# Designing a Minibinder Against a DUF2185 Domain-Containing Protein

The target is the DUF2185 domain-containing protein from Actinokineospora alba.

Target sequence: MGAMKSKPKPSRKVYTTKPVVEGERVVWVCHDEDGDWQFFGETYVCEDDGRIIHLGHLLDQDESLRQVLHMPIGFAATRNDETSGWDIAPYEEDDDDEED

Starting binder sequence: NLYYPSEPFELELLSLEKIKKDIYKLTVKDNGKRYTMTARKEGKNWTPLAIEKEFLEILRRQVRGEDYSVEEFISMIFRQAYKFFFKRYRR

Structure prediction before any mutation:
């Protein structure tokens, strides 16, 4: 069971930010508890920076992202820059529905 | 027509507003044009309520050949918007 991998296809819709779409390197990747994927750069995320795109467009910009697509649900990967390796560890989300 | 477009699909998430109990309005931008959608949130489930016809057709084209429905795609969009605007992923 744990050896079975389901890598997202290039057509997979993923969440990212405007700076990343514009070419900023990705330094944080998360495969969250809902099965969603997030790809963030170094720039602080502002409320009007959110983007949904195809994963394939991010891979066209940075092939090294393939190295973390094997992450199971509930993991995040961090790195210092495009040339450094990824530090992969469990990601614990905050409790949801705080406003309800 | 089962092809993967060469152009990026890039949906901008502009705002998510709770307009009444369990009902949210999402404003997005696609190809320079703004659209709104509404949905009901029940726990982690998002049920679409209203969507502009032109935008619904855009989303229907995006799911052709995929193994999920346009309703599932809309739910995913709301889930991502909620995480961004309400959970605030910070590093």
């Amino acid at each position: 069971m744990g050896a079975m991998k389901s890598k997202p296809k290039p057509s997979r819709k993923v969440y990212t930010t405007k700076p990343v779409v514009e070419g900023e390197r990705v330094v944080w990747v998360c495969h969250d508890e809902d099965g969603d994927w997030q790809f963030f750069g170094e720039t602080y995320v502002c409320e009007d920076d959110g983007r949904i795109i195809h994963l394939g467009h991010l891979l066209d910009q940075d092939e090294s992202l393939r190295q973390v697509l094997h992450m199971p649900i509930g993991f995040a990967a961090t790195r210092n820059d495009e040339t450094s390796g990824w530090d992969i560890a469990p990601y614990e989300e905050d409790d949801d529905d705080e406003e309800d | 027509n089962l092809y993967y477009p060469s152009e990026p699909f890039e949906l901008e998430l502009l705002s998510l507003e709770k307009i009444k109990k369990d009902i949210y309005k999402l404003t997005v931008k696609d190809n320079g044009k703004r659209y709104t959608m509404t949905a009901r949130k029940e726990g982690k489930n998002w049920t679409p309520l209203a969507i502009e016809k032109e935008f619904l057709e855009i989303l229907r084209r995006q799911v052709r050949g995929e193994d999920y429905s346009v309703e599932e795609f809309i739910s995913m969009i709301f889930r991502q918007a909620y995480k961004f605007f309400f959970k605030r992923y910070r590093r």

Every structure and every binding outcome described here was computed, not measured.

1. The first candidate carries L14A/I77V, two trims of nonpolar side chains. L14 lies in the binder's first strand and has no lasting contact with the target. I77, on the binder's second helix, rests against the target's I52, a strand residue. Predicted binding is unchanged, and the starting design remains the running best. V77 still rests against I52, and A14, like the leucine before it, has no lasting contact. The likely reason is that valine is nonpolar like isoleucine and only slightly smaller, so it can keep the same neighbor.

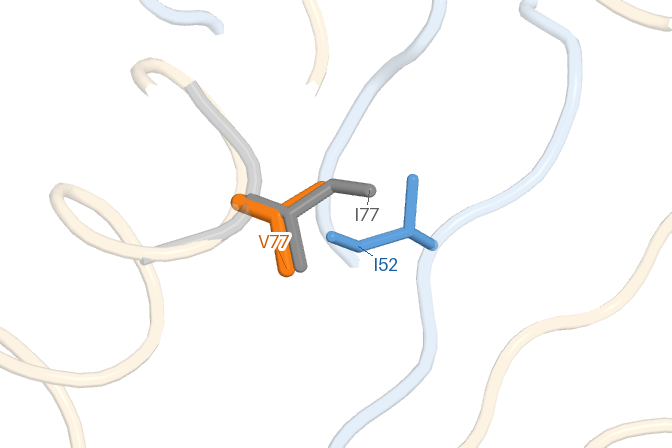
Close-up of I77V beside the target's I52, with the old side chain in gray, the new one in orange and the target in blue. Only one of the repeated predictions is pictured each time, with dashes for its possible hydrogen bonds; the text counts only contacts that most of the models share.

2. The next candidate, F73E/R79N, changes two positions on the binder's second helix. F73 lies against the target's K13. R79 contacts the target's D34 and forms a salt bridge with D36. The pair is predicted to impair binding, so neither edit is carried forward. E73 does gain a salt bridge with K13, while N79 keeps only a hydrogen bond to D34. Asparagine has no charge to set against these acids, which may cost more than the new bond at K13 returns, but the two edits were not separated.

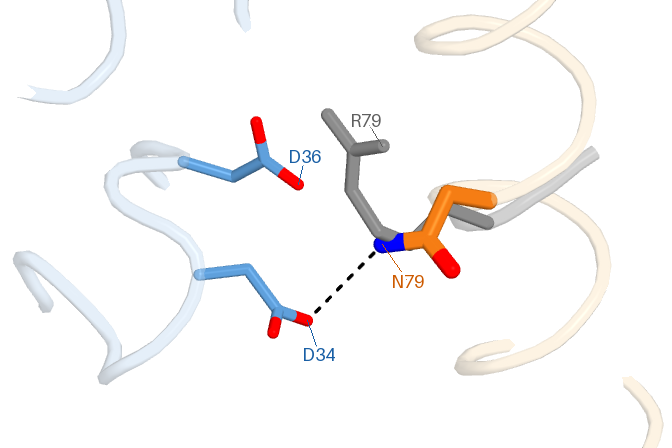
Close-up of R79N near the target's D34 and D36.

3. Q62A/E66D/I77V brings back the valine at position 77 with two new edits. Q62, on the binder's first helix, lies against the target's K13 and hydrogen-bonds to H54. E66, in the loop that follows, hydrogen-bonds to the target's S11. The candidate comes out level with the running best in the prediction, and the running best stays as it was. A62 has lost the glutamine's side-chain contacts, though its backbone now hydrogen-bonds to K13. D66 keeps the bond to S11 and adds a salt bridge with K13, and V77 still touches I52. The new acid-lysine pairing may make up for what the alanine gives away.

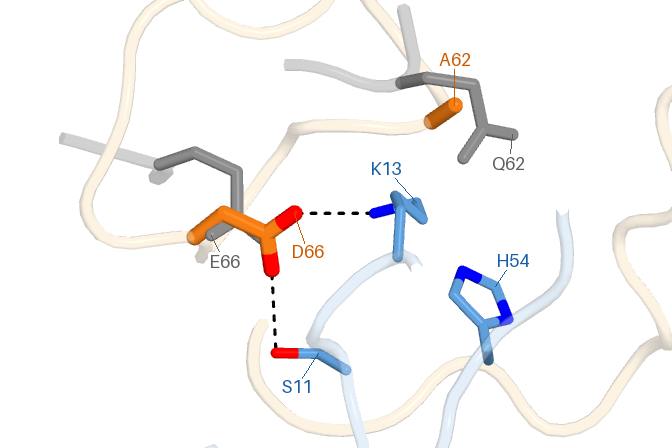
Close-up of Q62A and E66D around the target's S11, K13 and H54.

4. The next edits are L13F/F84M/R91K. L13, in the binder's first strand, touches the target's Y15 and I52 and shares a backbone hydrogen bond with G50. F84, on the second helix, covers Y15, V45, E47 and G50. R91, at the binder's end, lies against W28 and F40. Together the edits are predicted to be tolerated, neither helping nor hurting, and they are not kept. F13 reproduces the leucine's contacts. M84 holds on to only Y15 and E47, and K91 to only W28. Elsewhere, the binder's K87 gains a salt bridge with the target's D95, which may offset the lost contacts.

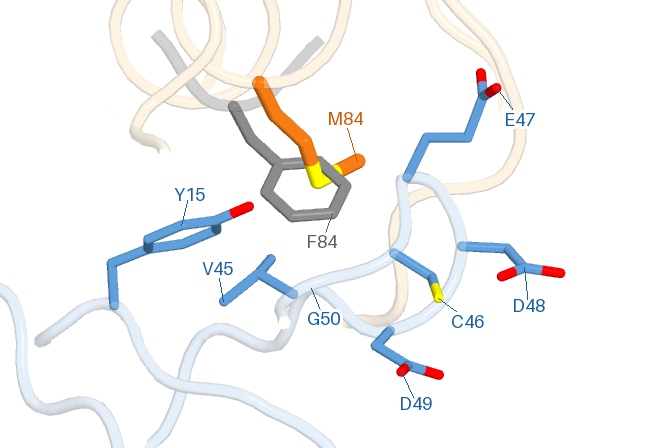
Close-up of F84M beside the target's Y15, V45, C46, E47, D48, D49 and G50.

5. E66P/R91Q alters two loop positions. E66 is the residue that hydrogen-bonds to the target's S11, and R91 lies against W28 and F40. The candidate is computed to be unfavorable, and the running best is kept. P66 has no lasting contact with the target. Q91 turns to Y44, touching it and hydrogen-bonding to it. The binder's Y68 also loses its hydrogen bond to the target's K13. Proline's side chain cannot hydrogen-bond, so the loss at S11 is a plausible part of the cause, though the change at position 91 may contribute.

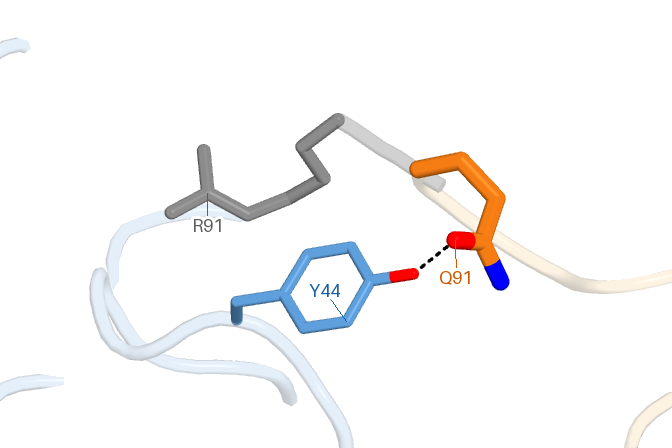
Close-up of R91Q near the target's Y44, with the old binder laid onto the new pose.

6. E12P/R88Y pairs a strand edit with one near the binder's end. E12, in the first strand, lies against the target's R51, its opposite in charge. R88 has no lasting contact. The candidate falls behind the running best in the prediction and is set aside. P12 still touches R51, and Y88 makes new contacts, lying against the target's Q38 and F40 and hydrogen-bonding to Q38. The neighboring Y89 gives up its own contact with F40. Proline generally fits poorly within a strand, which may outweigh the tyrosine's gains.

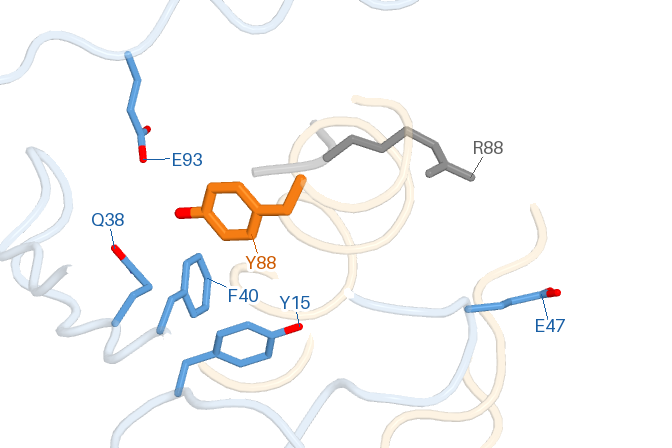
Close-up of R88Y among the target's Y15, Q38, F40, E47 and E93.

7. Y4F/K83G removes a hydroxyl group at one position and a whole charged side chain at the other. Y4, in a loop near the binder's start, lies against the target's P10, S11 and H54. K83, on the second helix, forms salt bridges with D32, D34 and D36. Predicted binding is reduced, and the running best is unchanged. Neither F4 nor G83 keeps a lasting contact with the target. The loss of a positive charge facing a group of acids is the plainest likely cause. Why phenylalanine should lose the tyrosine's neighbors is not clear from the contacts.

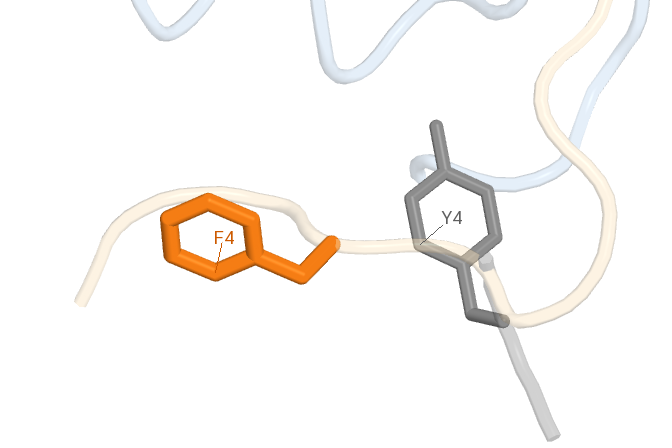
Close-up of Y4F with the old binder laid onto the new pose and no target residue near enough to be drawn.

8. F9Y/L11F/K87Y introduces three aromatic side chains. F9, in a loop, lies against the target's K13, I52 and H54. L11, in the first strand, touches I52 and pairs with it through a backbone hydrogen bond. K87, on the second helix, forms a salt bridge with E93. The combination is predicted to be severely damaging, and none of it is retained. F11 keeps the leucine's contacts, and Y87 finds new ones, touching E93 and D94 and hydrogen-bonding to Y91 and to the backbone of D94. Y9, however, has only faint contact with I52, I53 and H57. Tyrosine's added polar group may suit this nonpolar contact poorly, but the lost charge at position 87 could matter too.

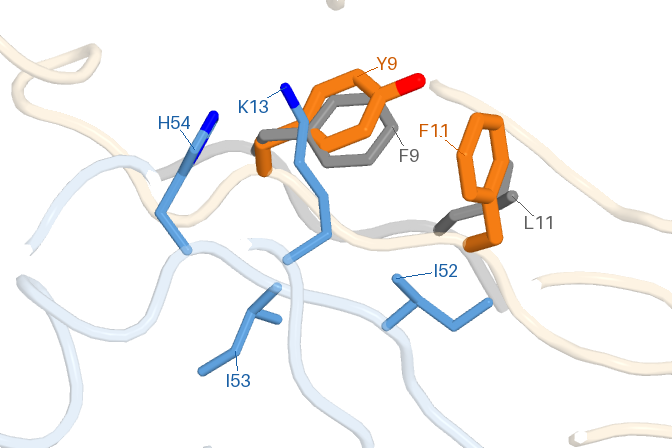
Close-up of F9Y and L11F near the target's K13, I52, I53 and H54.

9. E10I/F84I places isoleucine at two positions. E10, in a loop, touches the target's V21, R51 and I53 and forms a salt bridge with R51. F84, on the second helix, covers Y15, V45, E47 and G50. Predicted binding is unchanged, and the starting design is still the running best. I10 retains R51 and I53 without the salt bridge, while I84 keeps only E47. The binder's Q80 gains hydrogen bonds to the target's D36 and Q38, which may balance the losses.

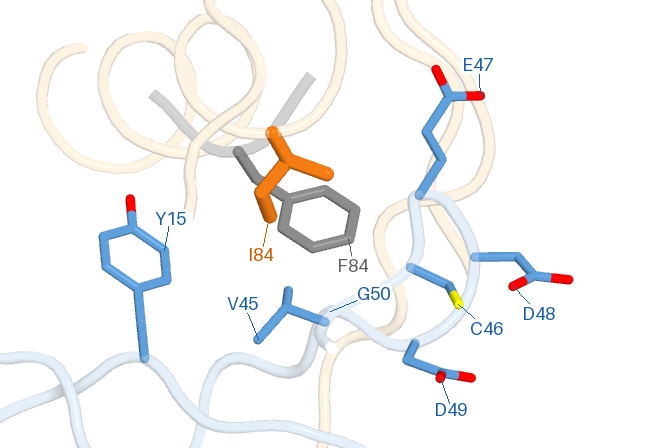
Close-up of F84I beside the target's Y15, V45, C46, E47, D48, D49 and G50.

10. L11P/Y68G edits a strand and a loop. L11 touches the target's I52 and shares a backbone hydrogen bond with it, and Y68 hydrogen-bonds to K13. The candidate is predicted to impair binding greatly, and the running best stands. P11 has only faint contact with G50 and R51 and no longer pairs with I52, while G68 makes no lasting contact. The binder's F9 also loses K13, I52 and H54. Proline lacks the backbone N-H that other residues have and tends to disrupt strand pairing, a likely reason here, although the loss of the tyrosine may add to it.

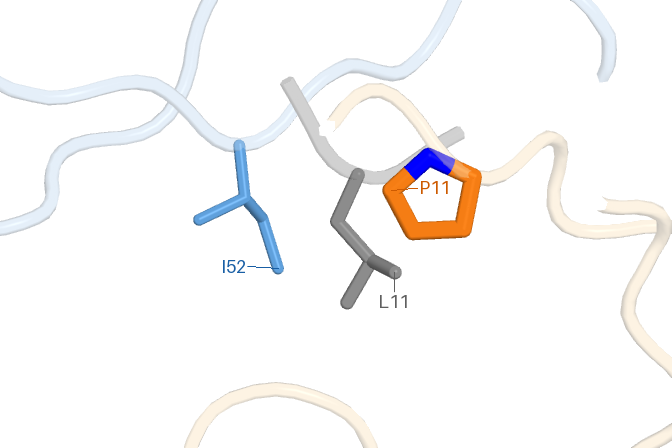
Close-up of L11P near the target's I52.

11. In E66N/K83H, both edits reduce charge. E66 hydrogen-bonds to the target's S11, and K83 forms salt bridges with D32, D34 and D36. This candidate comes out far behind in the prediction, and neither edit is adopted. N66 still hydrogen-bonds to S11. H83 loses all its salt bridges and has only slight contact with E93. Histidine is shorter than lysine and often uncharged, so it probably answers the target's acids less well.

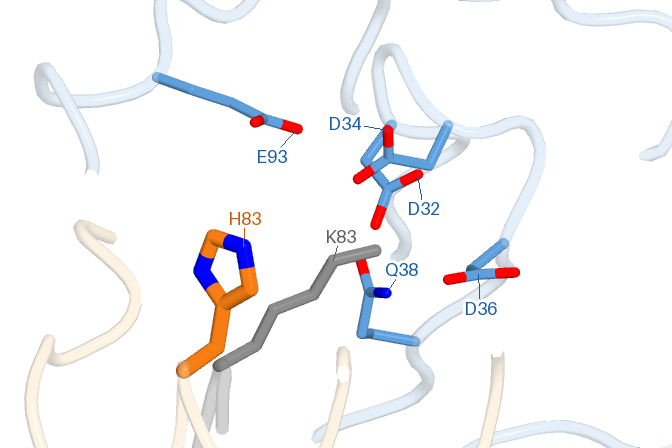
Close-up of K83H among the target's D32, D34, D36, Q38 and E93.

12. E10I/K44R/Q80F returns to isoleucine at position 10 with two new partners. E10 touches the target's V21, R51 and I53 and pairs with R51. K44, in a loop, forms a salt bridge with D34. Q80, on the second helix, lies against Y15 and D36. The candidate is predicted to improve binding, and all three edits are carried forward in a new running best. I10 now touches only I53. R44 forms salt bridges with both D34 and E93. F80 spreads over Y15, F40, G50, R51 and I52. A large aromatic side chain probably suits this partly nonpolar surface better than glutamine does, but the gain belongs to the three edits together.

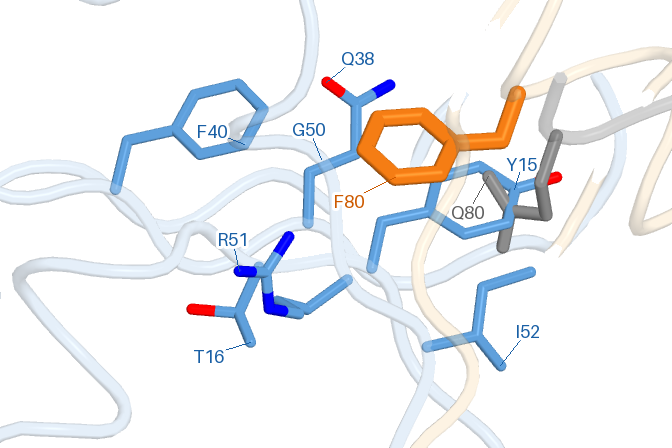
Close-up of Q80F against the target's Y15, T16, Q38, F40, G50, R51 and I52.

13. I10Q/E12Q/K83Y is built on that new running best. I10 touches the target's I53, E12 touches R51 and forms a salt bridge with it, and K83 forms salt bridges with D32, D34 and E93. The candidate is computed to be unfavorable, and the running best does not change. Q10 recovers V21 and R51, hydrogen-bonding to the latter, and keeps I53. Q12 still touches R51 and hydrogen-bonds to the backbone of D48. Y83 has only faint contact with Q38 and F40. The likely cost is charge, since the salt bridges at positions 12 and 83 both disappear.

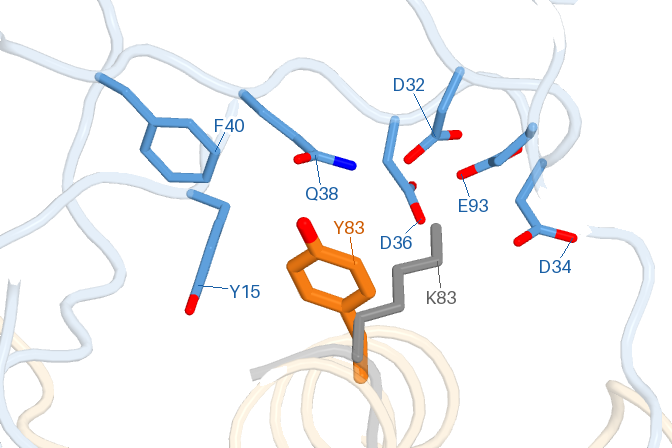
Close-up of K83Y among the target's Y15, D32, D34, D36, Q38, F40 and E93.

14. D22K/F84L reverses a charge in a loop and trims an aromatic side chain on the second helix. D22 makes no lasting contact in the running best. F84 covers the target's V45, E47, D49 and G50. The candidate is predicted to be advantageous, and both edits join the running best. K22 makes no lasting contact either, and L84 keeps only E47 and G50. The binder's K41 gains a salt bridge with D96, and its R91 now touches Y44. These contacts do not fully explain the gain. A positive charge in place of a negative one may suit so acidic a target, but the edits were not tested apart.

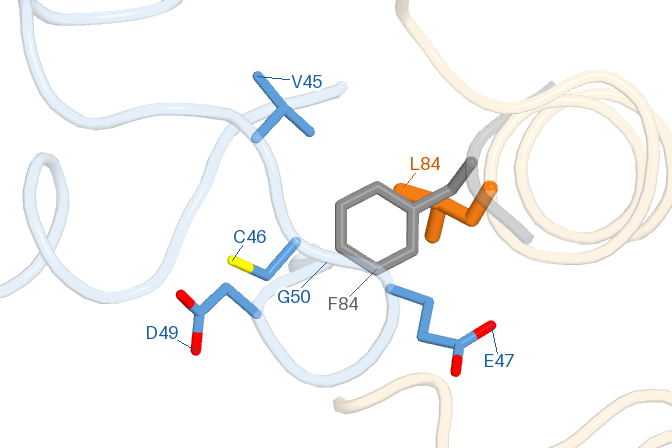
Close-up of F84L beside the target's V45, C46, E47, D49 and G50.

15. G43Y/R79Y/F80L touches a loop and two adjacent helix positions. The backbone of G43 hydrogen-bonds to the target's E98. R79 lies against D34 and forms salt bridges with D34 and D36. F80 covers Y15, F40, G50, R51 and I52. Predicted binding is sharply reduced, and the running best is retained. The model no longer places the binder dependably, so the new side chains' contacts cannot be read. Losing the charge at position 79 and the broad aromatic side chain at position 80 are both plausible causes, and nothing here separates them from the loop edit.

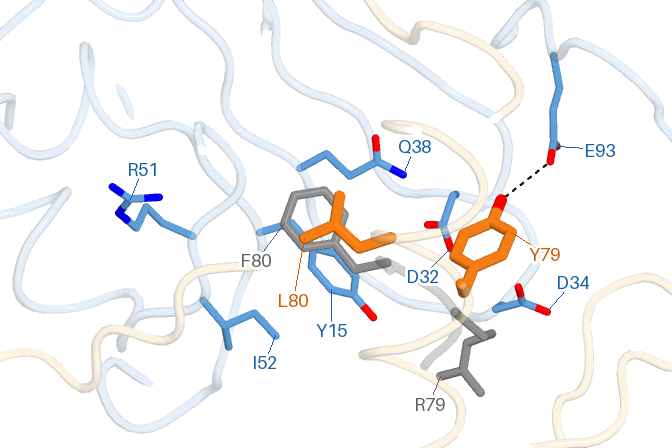
Close-up of F80L and R79Y near the target's Y15, D32, D34, Q38, R51, I52 and E93.

16. K18N/G43R works near the target's acidic tail. K18, in the binder's first strand, lies against D100, and the backbone of G43 hydrogen-bonds to E98. The candidate is predicted to be tolerated, with no gain, and is not carried forward. N18 makes no lasting contact, and R43 only brushes D97 and E98. Salt bridges from the binder's K41 to D96 and from its R44 to E93 are also lost. The arginine's positive charge near these acids may compensate, though the contacts alone do not show how.

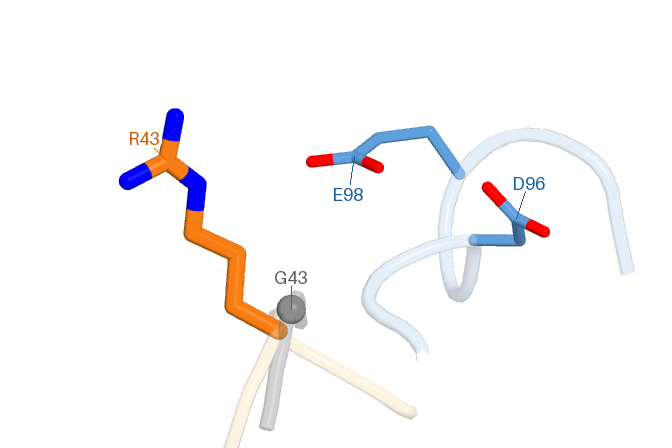
Close-up of G43R near the target's D96 and E98.

17. P5Q/K83R tests a different positive side chain at position 83. P5, in a loop, has only faint contact with the target's S11, and K83 forms a salt bridge with D34. The result is level with the running best in the prediction, so the running best stays. Q5 has no lasting contact, while R83 forms salt bridges with D32, D34 and E93. Arginine keeps the positive charge, which probably explains why the change is tolerated, but its wider reach brings no predicted gain.

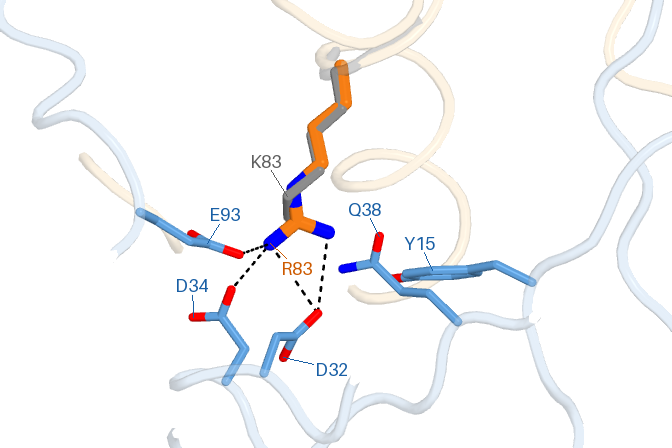
Close-up of K83R among the target's Y15, D32, D34, Q38 and E93.

18. S6N/L13I combines a loop edit with a strand edit. S6 has no lasting contact, and L13 shares a backbone hydrogen bond with the target's G50. The candidate is computed to be neutral, and the running best is not replaced. N6 remains without lasting contact. I13 keeps the backbone bond and also touches G50 and I52, while the binder's K41 loses its salt bridge with D96. Isoleucine and leucine are similar in size and both nonpolar, which fits the small effect.

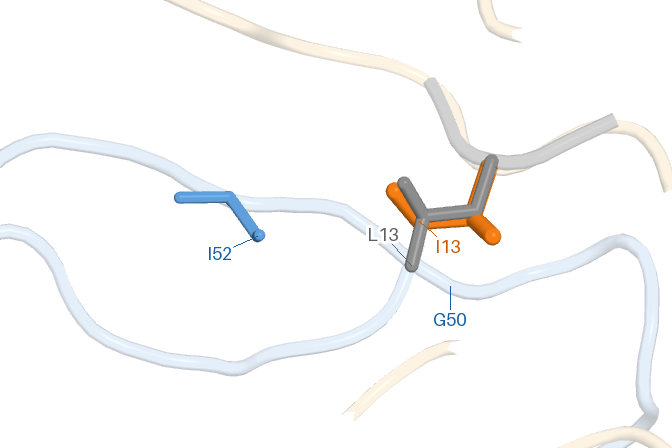
Close-up of L13I near the target's G50 and I52.

19. S6N/F73L repeats the loop edit beside a new one on the second helix. S6 again has no lasting contact, and F73 lies against the target's K13. Predicted binding is unchanged, and neither edit is carried forward. L73 still lies against K13, and N6 makes no lasting contact. Leucine is smaller than phenylalanine but also nonpolar, which is probably enough to preserve this contact.

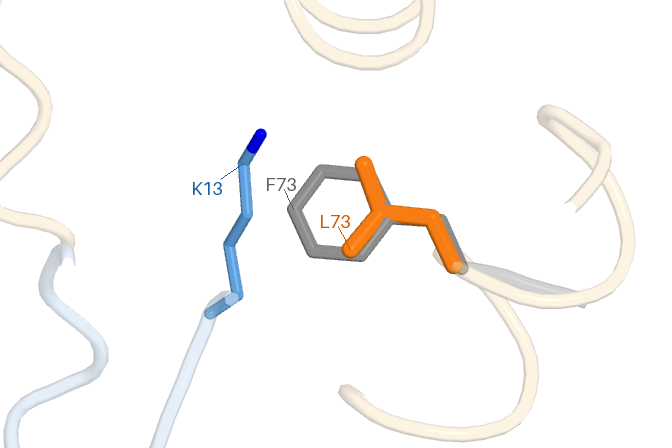
Close-up of F73L beside the target's K13.

The overall best is the candidate from paragraph 14, which carries E10I/K44R/Q80F and D22K/F84L. It is predicted to bind far better than the starting design.

Final binder sequence: NLYYPSEPFILELLSLEKIKKKIYKLTVKDNGKRYTMTARKEGRNWTPLAIEKEFLEILRRQVRGEDYSVEEFISMIFRFAYKLFFKRYRR

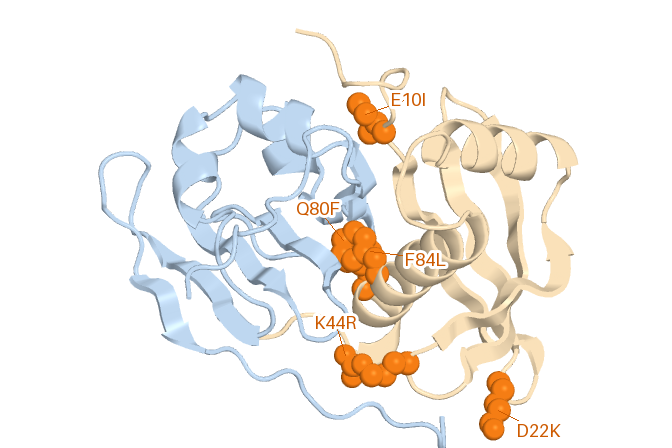
The whole final complex, with the target in pale blue, the binder in pale orange and the side chains that differ from the start shown as orange spheres.

What this target wants from a binder, as far as the predictions go, is positive charge for its acids and nonpolar cover for its strands. The second helix supplies much of both. At position 83 they favor lysine or arginine facing D32, D34 and E93, since glycine, histidine and tyrosine all appear in weaker candidates. R79, facing D34 and D36, is best kept, as both candidates that replaced it fell behind. Arginine at position 44, reaching D34 and E93, belongs to a favorable set. Each of these edits had companions, so the evidence is consistent rather than conclusive.

For the nonpolar surface, the predictions favor phenylalanine at position 80, over Y15, F40, G50, R51 and I52. Position 84 accepts methionine, isoleucine or leucine, with leucine in the best design. Position 77 needs only a modest nonpolar side chain against I52, and position 73 does well with phenylalanine or leucine against K13.

In the first strand, L11 and position 13 pair with I52 and G50 through their backbones. Position 13 accepts leucine, isoleucine or phenylalanine, while proline at position 11 or 12 appears only in weaker candidates. Glutamate at position 12 suits R51, and isoleucine at position 10 is compatible with the best result even without a salt bridge there. F9 is best left nonpolar. At position 66, an acid that can hydrogen-bond to S11 looks safest, though asparagine kept that bond in a candidate that fared badly for reasons not isolated.

The main things to avoid are giving up positive charge opposite the target's acids, placing proline in the pairing strand, and judging an edit by its new contacts alone, since several candidates gained contacts and still came out behind in the prediction.